Mutating a nanobody against an ArsR-type HTH protein from Chloroflexota

Target, an HTH arsR-type domain-containing protein: MIDKCDISSVDEQTAGRVASLFESLSDPTRVRIISALVAGEVNVGDLVQAMGLSKSAISHQLRGLRDKRVIRARKKGRKVFISLDDEHISELFKRGLDHVCHE

Starting nanobody (VHH): DVQLVESGGGLVQAGGSLRLSCAASGFTVSDAHLYWGRQAPGKGREWVSFILGIFGLKAYASSVKGRFTISRDNAKNTLYLQMNNLKPEDTALYYCAKRNGKGSDDNPFSWGQGTQVTVSS

Predicted structure:
Amino acid sequence: MIDKCDISSVDEQTAGRVASLFESLSDPTRVRIISALVAGEVNVGDLVQAMGLSKSAISHQLRGLRDKRVIRARKKGRKVFISLDDEHISELFKRGLDHVCHE
Amino acid sequence: DVQLVESGGGLVQAGGSLRLSCAASGFTVSDAHLYWGRQAPGKGREWVSFILGIFGLKAYASSVKGRFTISRDNAKNTLYLQMNNLKPEDTALYYCAKRNGKGSDDNPFSWGQGTQVTVSS
């Protein structure tokens, strides 16, 4: 395997992985979920209450984000907590937000 | 250091209003998950309202929905709880809390000391 961080050479497989990452940010509901997670870990129950959508709709979105490794989940007692999988997701969100708020 | 200092409590007649403030230091309120909780005498703590992250996603306990409003002023780094149409059942010590970041399972929240709200009938 070559160094995946070699920006000067991007094969089709790597391009596909980057495209999949940006697709995870292509929906307003997912963007709102990610916006909460940028501030840190959140309890899924709290997120559902704050999003104003059905529990099933939020669970569907979270499953998709988890499958793409955008978020990860952990259990503590009866509560489920979610967080961003790594800080690069946070940086992508912040740069997108900065772009759309730029004059 | 994270600090949270509540103010604005007091004695109020039923049907009245109060605005609680939580002055924050050591972090930026817009980059945090912030909670208002309360504890009535002889009862356990319960959350009342919270605001999540940069977009300020808000939620309320069913007992206060429509009467209480959570908000924040990023310039003053302050969290607020506007409480309208107060009832004797709202009598409690009100406190604000910040959810701590990753790896804080042993101490998941930073708490304020609280401000007393007493609603007379």
């Amino acid at each position: 395997m070559i160094d995946k961080c070699d920006i000067s050479s991007v094969d089709e497989q790597t391009a596909g992985r980057v495209a999949s990452l940006f697709e995870s940010l292509s929906d307003p509901t997912r963007v709102r979920i990610i916006s909460a997670l940028v501030a840190g870990e959140v309890n899924v129950g709290d997120l559902v209450q704050a999003m104003g959508l059905s529990k099933s709709a939020i669970s569907h979105q979270l499953r998709g984000l988890r499958d793409k490794r955008v978020i990860r989940a952990r259990k503590k007692g009866r509560k489920v907590f979610i967080s961003l999988d790594d800080e690069h997701i946070s940086e992508l969100f912040k740069r997108g937000l900065d772009h759309v708020c730029h004059e | 250091d994270v600090q949270l200092v509540e103010s604005g409590g007091g004695l109020v007649q039923a049907g009245g209003s109060l605005r609680l403030s939580c002055a924050a230091s050591g972090f930026t309120v817009s980059d945090a998950h912030l909670y208002w909780g309360r504890q009535a005498p002889g009862k356990g703590r319960e959350w009342v309202s919270f605001i999540l992250g940069i977009f300020g996603l808000k939620a309320y306990a069913s007992s206060v929905k429509g009467r209480f409003t959570i908000s924040r002023d990023n310039a003053k780094n302050t969290l607020y709880l506007q409480m309208n149409n107060l009832k004797p059942e709202d009598t409690a010590l009100y406190y604000c809390a910040k959810r701590n970041g990753k790896g804080s399972d042993d101490n998941p929240f930073s708490w304020g000391q609280g401000t007393q709200v007493t609603v007379s009938s």

The site included a largely nonpolar helical surface (target V31, R32, S35, A36, A50, F93 and L97), where the binder's CDR2 sat. CDR1 lay against target A36, A39, D46 and the G40 to V42 loop, while CDR3 faced the charges of target E41, R72 and R74. Numbering is sequential along each chain, not by an antibody scheme, and every mutation is in the binder. All structures and outcomes here are computed predictions that have not been tested at the bench.

Step 1. H33E in CDR1 came with A59V in CDR2. H33 had hydrogen-bonded to the backbone of target A36, G40 and E41, and A59 had rested on target Q49 and A50. With these mutations, the predicted interaction was badly undermined, and no reliable binding arrangement emerged. Glutamate cannot normally donate hydrogen bonds to backbone carbonyls and may have repelled target E41, though the valine could also have contributed.

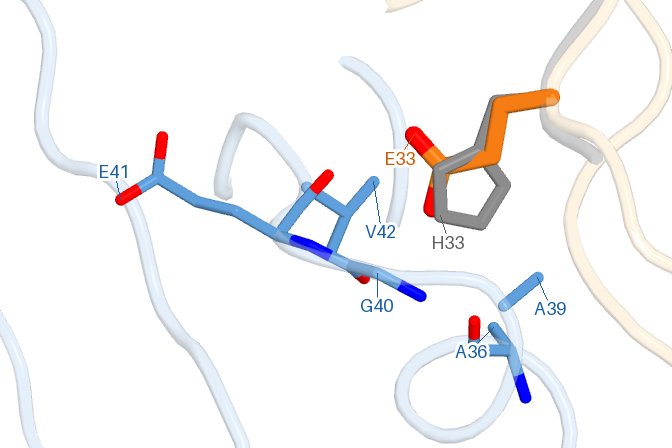
H33E laid onto the earlier design's pose, with the old side chain gray, the new one orange, and target A36, A39, G40, E41 and V42 blue. Dashes in these pictures mark polar contacts in a single prediction; a bond that most other predictions lack is treated as absent in the text.

Step 2. D31I replaced a CDR1 aspartate that had only grazed target A39. Once it was introduced, the computed verdict was severe impairment, with the nanobody no longer placed convincingly. So slight a contact does not explain the loss.

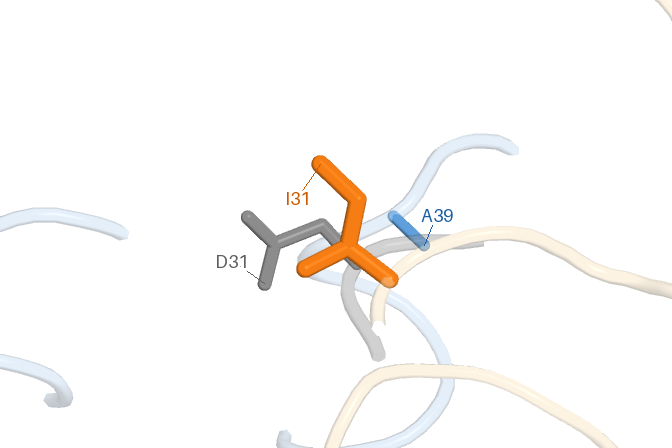
D31I beside target A39.

Step 3. H33W put a larger ring in place of the histidine that bonded to the target backbone and leaned on target A36 and A39. Against the best design so far, still the start, the variant lost heavily on predicted affinity. Its placement was uncertain, and I suspect the indole was too bulky to sit so close to the backbone.

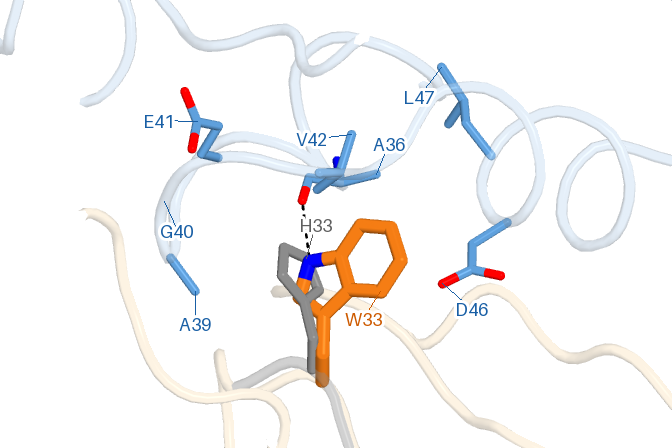
H33W with target A36, A39 to V42, D46 and L47.

Step 4. D105Y changed a CDR3 aspartate that had formed a salt bridge with target R74 while lying near the like charge of target E41. The prediction was that it weakened binding greatly, leaving no dependable complex. Losing the salt bridge probably outweighed any relief from repulsion.

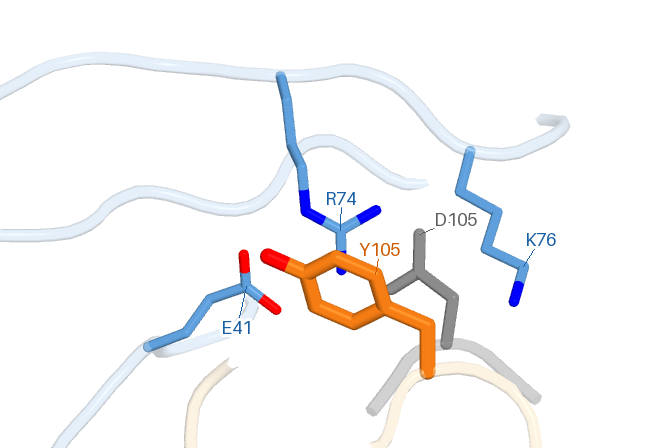
D105Y with target E41, R74 and K76.

Step 5. H33W was paired with K102Q in CDR3. H33 had bonded to the target backbone, and K102 had sat near the positive charge of target R72. The modelled interface came out far worse than that of the best design so far, with no settled orientation. Tryptophan alone had done similar damage, so removing a possible repulsion apparently could not rescue it.

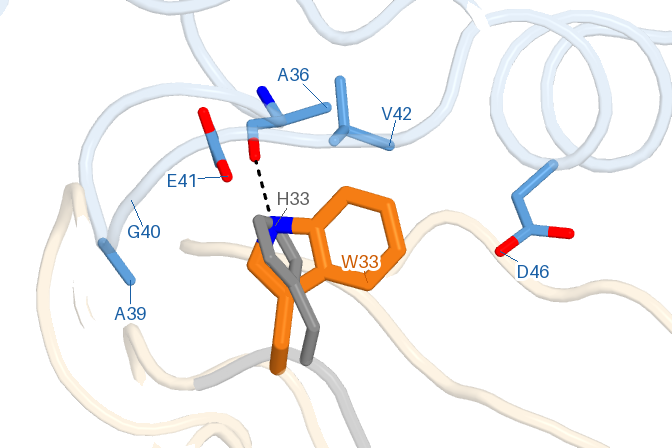
H33W with target A36, A39 to V42 and D46.

Step 6. F50M exchanged a CDR2 ring that had lain against target D46 and Q49 for a flexible chain. Due to this mutation, the predicted interaction was undermined. M50 kept target D46 but lost target Q49, while binder L52 picked up target D46 and binder I54 reached target V38. Those gains apparently did not replace the ring's broad, rigid face.

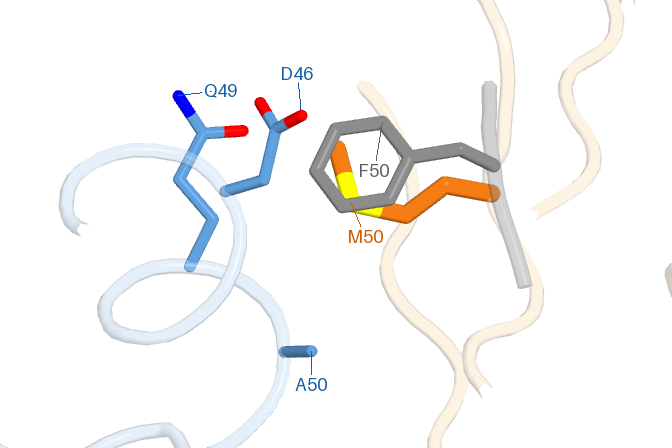
F50M with target D46, Q49 and A50.

Step 7. L52Y and L57F made two CDR2 leucines aromatic. L52 had touched target V42 and A50, and L57 target R32 and A50. With both introduced, the predicted verdict was major impairment, and no trustworthy complex formed. Two larger rings may have crowded the surface around target A50, but neither was tried alone.

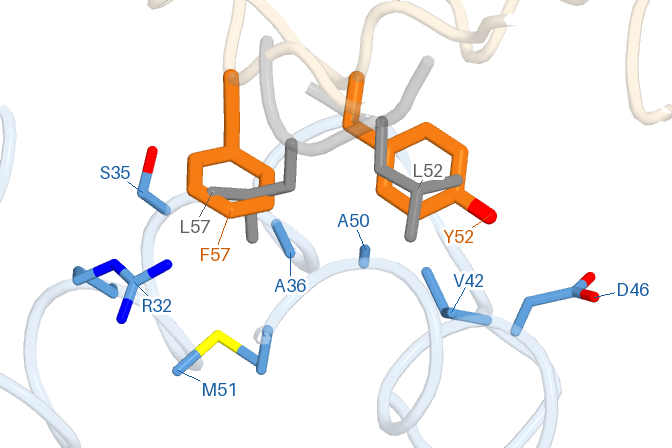
L52Y and L57F with target residues including R32, A36, V42 and A50.

Step 8. Y35A in CDR1 came with F55Y in CDR2. Binder Y35 had hydrogen-bonded to target D46, and F55 had nestled among target V31, R32, S35, F93 and L97. Against the best design so far, the variant lost by a wide margin on predicted affinity and could not be placed reliably. Burying a hydroxyl in that mostly nonpolar pocket may have been costly, as may the space left by alanine.

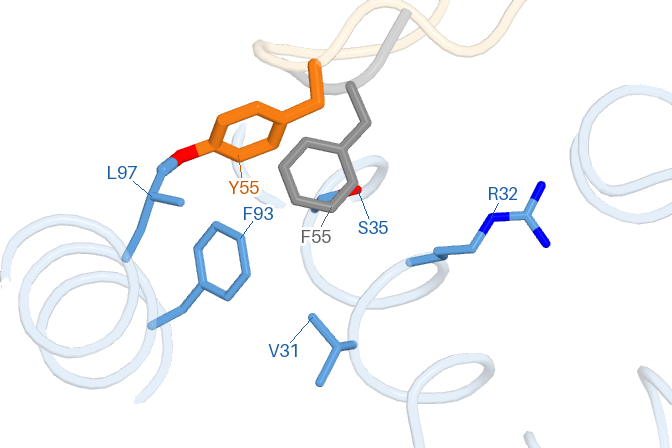
F55Y with target V31, R32, S35, F93 and L97.

Step 9. Y35D put a short acid in place of the tyrosine that touched and hydrogen-bonded to target D46. The prediction was that it strengthened binding, and Y35D was carried forward. D35 made no lasting contact with the target, but binder R99 gained a salt bridge to target D46. Target A50 now met binder F50 instead of L52 and A59, and binder H33 lost its bond to target E41. The benefit was probably indirect, with the aspartate making room for R99 and perhaps helping to orient it.

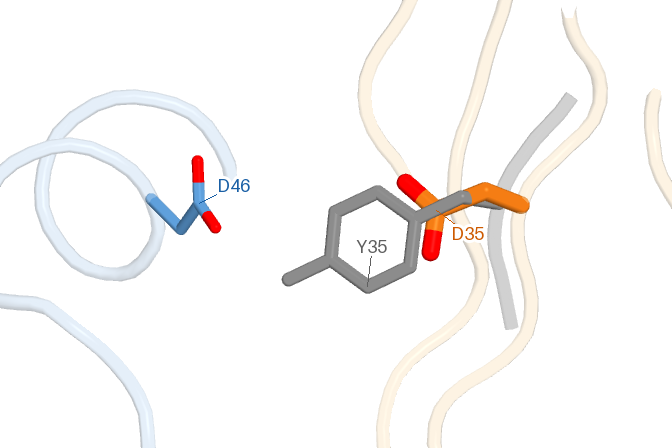
Y35D beside target D46.

Step 10. R99N replaced the CDR3 arginine now paired with target D46. The computed interface was much worse than that of the best design so far, and the binding geometry became uncertain. A short, neutral asparagine cannot form that salt bridge, which likely explains the drop.

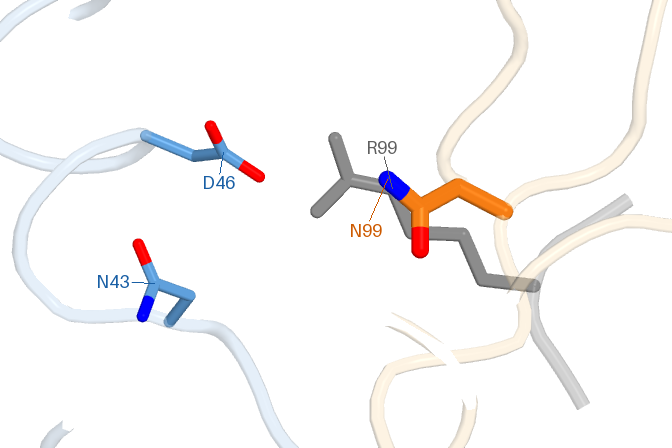
R99N with target N43 and D46.

Step 11. H33N came with G101T in CDR3. H33 had bonded to the backbone of target A36 and G40 and also touched target A39 and V42, while G101 had only brushed target E41. Due to this pair, the predicted interaction was strongly reinforced, and both were kept alongside Y35D. N33 retained the bond to target A36 and the contact with target A39, and T101 made a backbone-to-backbone hydrogen bond with target E41. Binder L52 gained target A36, and binder D105 was no longer near target E41. A compact donor at 33 and a less flexible CDR3 may have seated the loops better, but the credit cannot be divided.

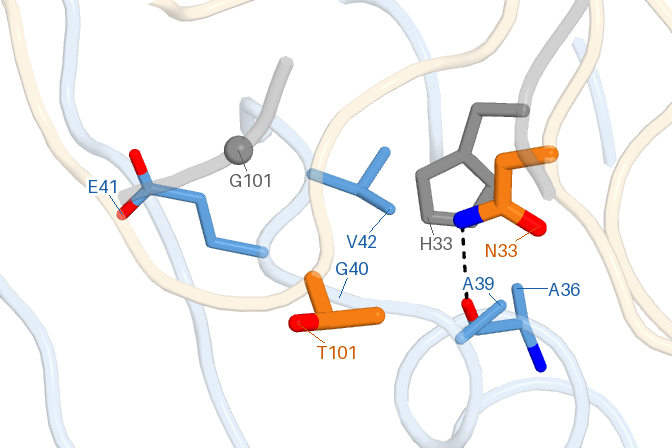
H33N and G101T with target A36 and A39 to V42.

Step 12. F50W and F55E changed both CDR2 phenylalanines. F50 had covered target D46 and A50, and F55 had filled the pocket lined by target V31, F93 and L97. With both introduced, the computed verdict was severe impairment, without a credible bound arrangement. Burying a charge in the pocket is a plausible cause, although the larger tryptophan may also have fitted poorly.

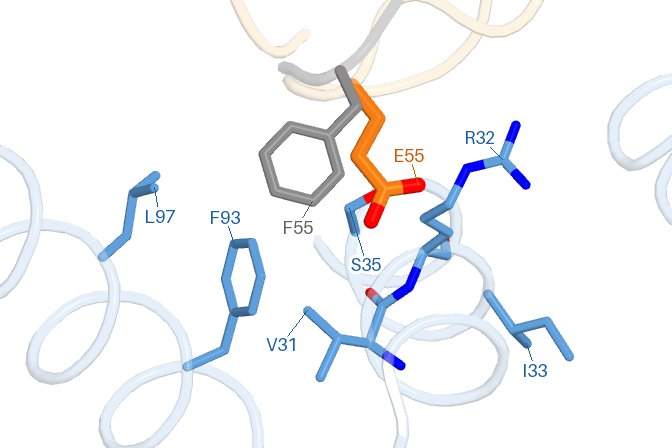
F55E laid onto the earlier design's pose, with target V31, R32, I33, S35, F93 and L97.

Step 13. R99K swapped the arginine bridging to target D46 for another positive residue. Against the best design so far, the variant lost heavily on predicted affinity. K99 made no salt bridge and merely skimmed target E41. Taken with R99N, this suggested that the position needed arginine's reach and forked hydrogen-bonding group as well as its charge.

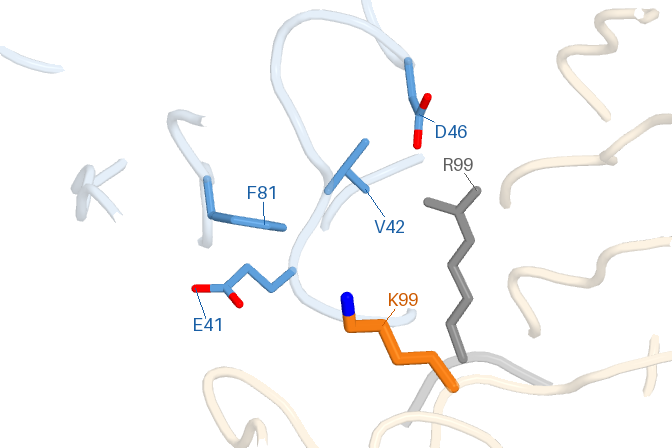
R99K with target E41, V42, D46 and F81.

Step 14. A32E changed a CDR1 alanine that had scarcely met target A39. The prediction was that it left binding about unchanged, and it was not kept. Binder E32 stayed just as marginal, which probably explains the tolerance, although binder F55 lost its contact with target L97.

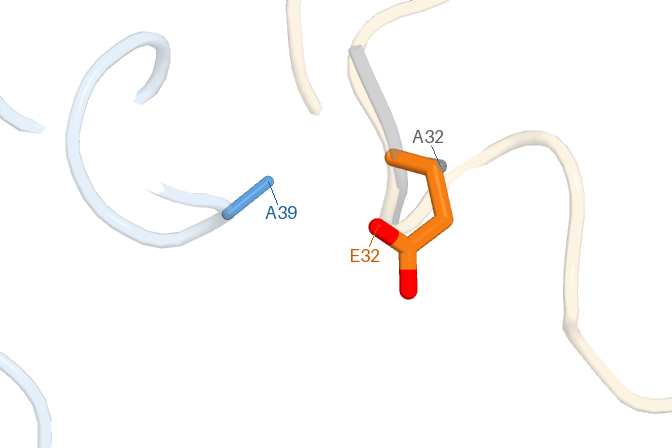
A32E beside target A39.

Step 15. L57A shortened the CDR2 leucine spanning target R32 and A50. The modelled interface was far worse than that of the best design so far. A57 reached only target A50, while binder L52 lost target A36 and binder I54 lost target F93. The leucine seems to have braced the rest of CDR2 against the helices.

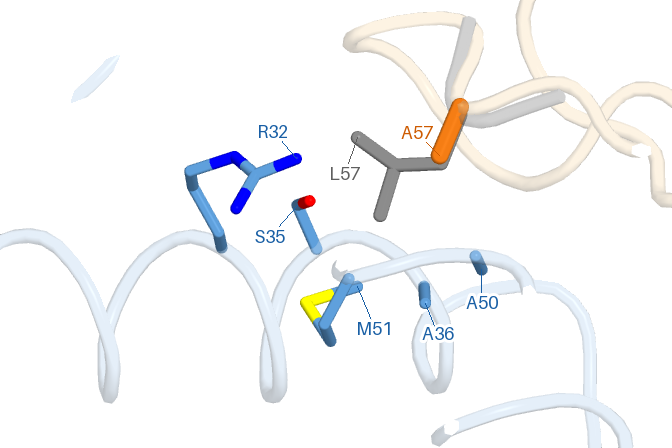
L57A with target R32, S35, A36, A50 and M51.

Step 16. L57N came with T101Y. L57 had touched target R32 and A50, and T101 had bonded to the backbone of target E41. With these mutations, the predicted interaction was greatly undermined. N57 kept only target A50, binder L52 again lost target A36, and Y101 lay against target A39 and G40 without the backbone bond. The resemblance to L57A points to lost nonpolar packing, but either mutation could have done harm.

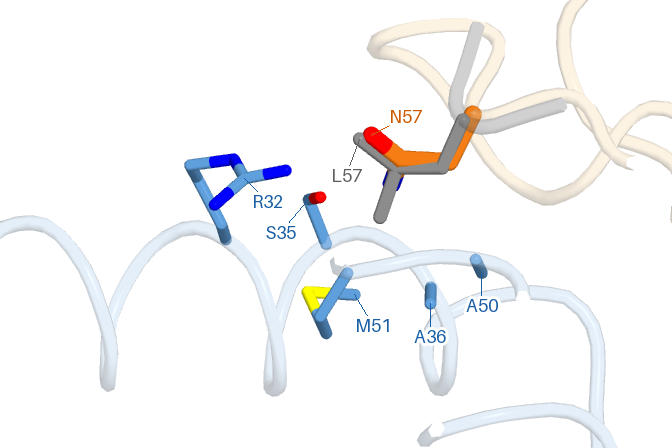
L57N with target R32, S35, A36, A50 and M51.

Step 17. N33Q added one methylene to the amide that bonded to the backbone of target A36 and touched target A39. Once it was introduced, the predicted verdict was a large impairment. Q33 hydrogen-bonded to target D46 instead. Binder D31, L52 and I54 gained target A39, V42 and V38 respectively, but I54 lost target F93 and L97. By taking a different partner, the longer amide probably shifted CDR2 on the nonpolar patch.

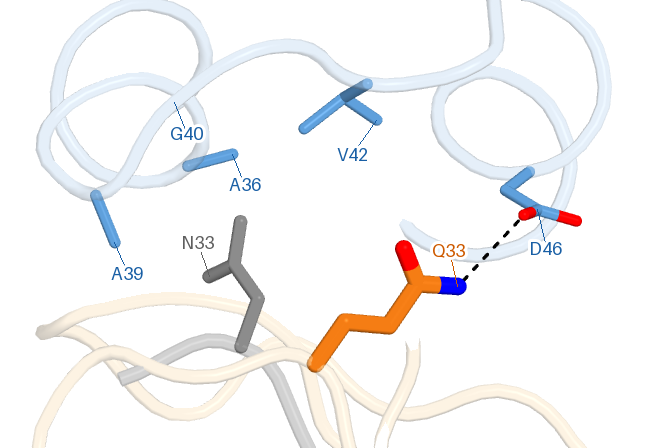
N33Q with target A36, A39, G40, V42 and D46.

The best design overall came from step 11 and carried H33N, Y35D and G101T. It was predicted to bind far better than the start, with a confidently modelled interface.

Final sequence: DVQLVESGGGLVQAGGSLRLSCAASGFTVSDANLDWGRQAPGKGREWVSFILGIFGLKAYASSVKGRFTISRDNAKNTLYLQMNNLKPEDTALYYCAKRNTKGSDDNPFSWGQGTQVTVSS

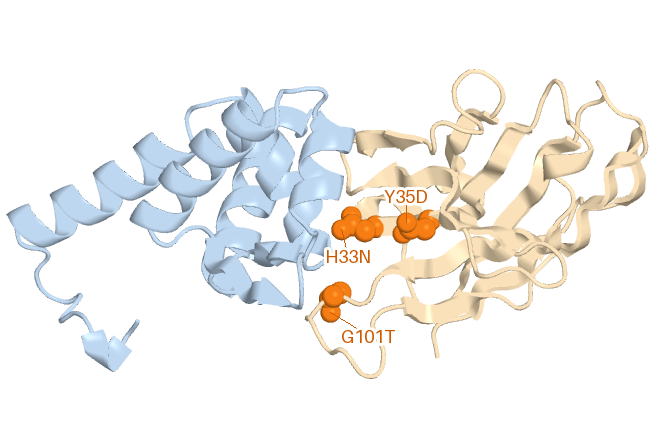
The whole final complex, with the target pale blue, the binder pale orange, and the side chains that differ from the start as orange spheres.

Against this target, the predictions favored a closely fitted nonpolar CDR2. Binder F55 occupied the pocket by target V31, F93 and L97, with I54 beside it, F50 laid its ring over target D46 and A50, and L57 spanned target R32 and A50. Methionine at 50 and alanine at 57 each hurt alone. Polar groups at 55 or 57 and larger rings at 50, 52 or 57 also looked risky, though they appeared only in double mutants.

On the polar side, the predictions favored a compact donor such as asparagine at binder position 33 for the backbone of target A36, arginine at 99 for target D46, and aspartate at 105 for target R74 and K76. Aspartate was preferred to tyrosine at binder position 35, and threonine at 101, introduced together with N33, paired its backbone with that of target E41. They argued against tryptophan or glutamine at 33, isoleucine at 31, tyrosine at 105, and replacing R99, even with lysine.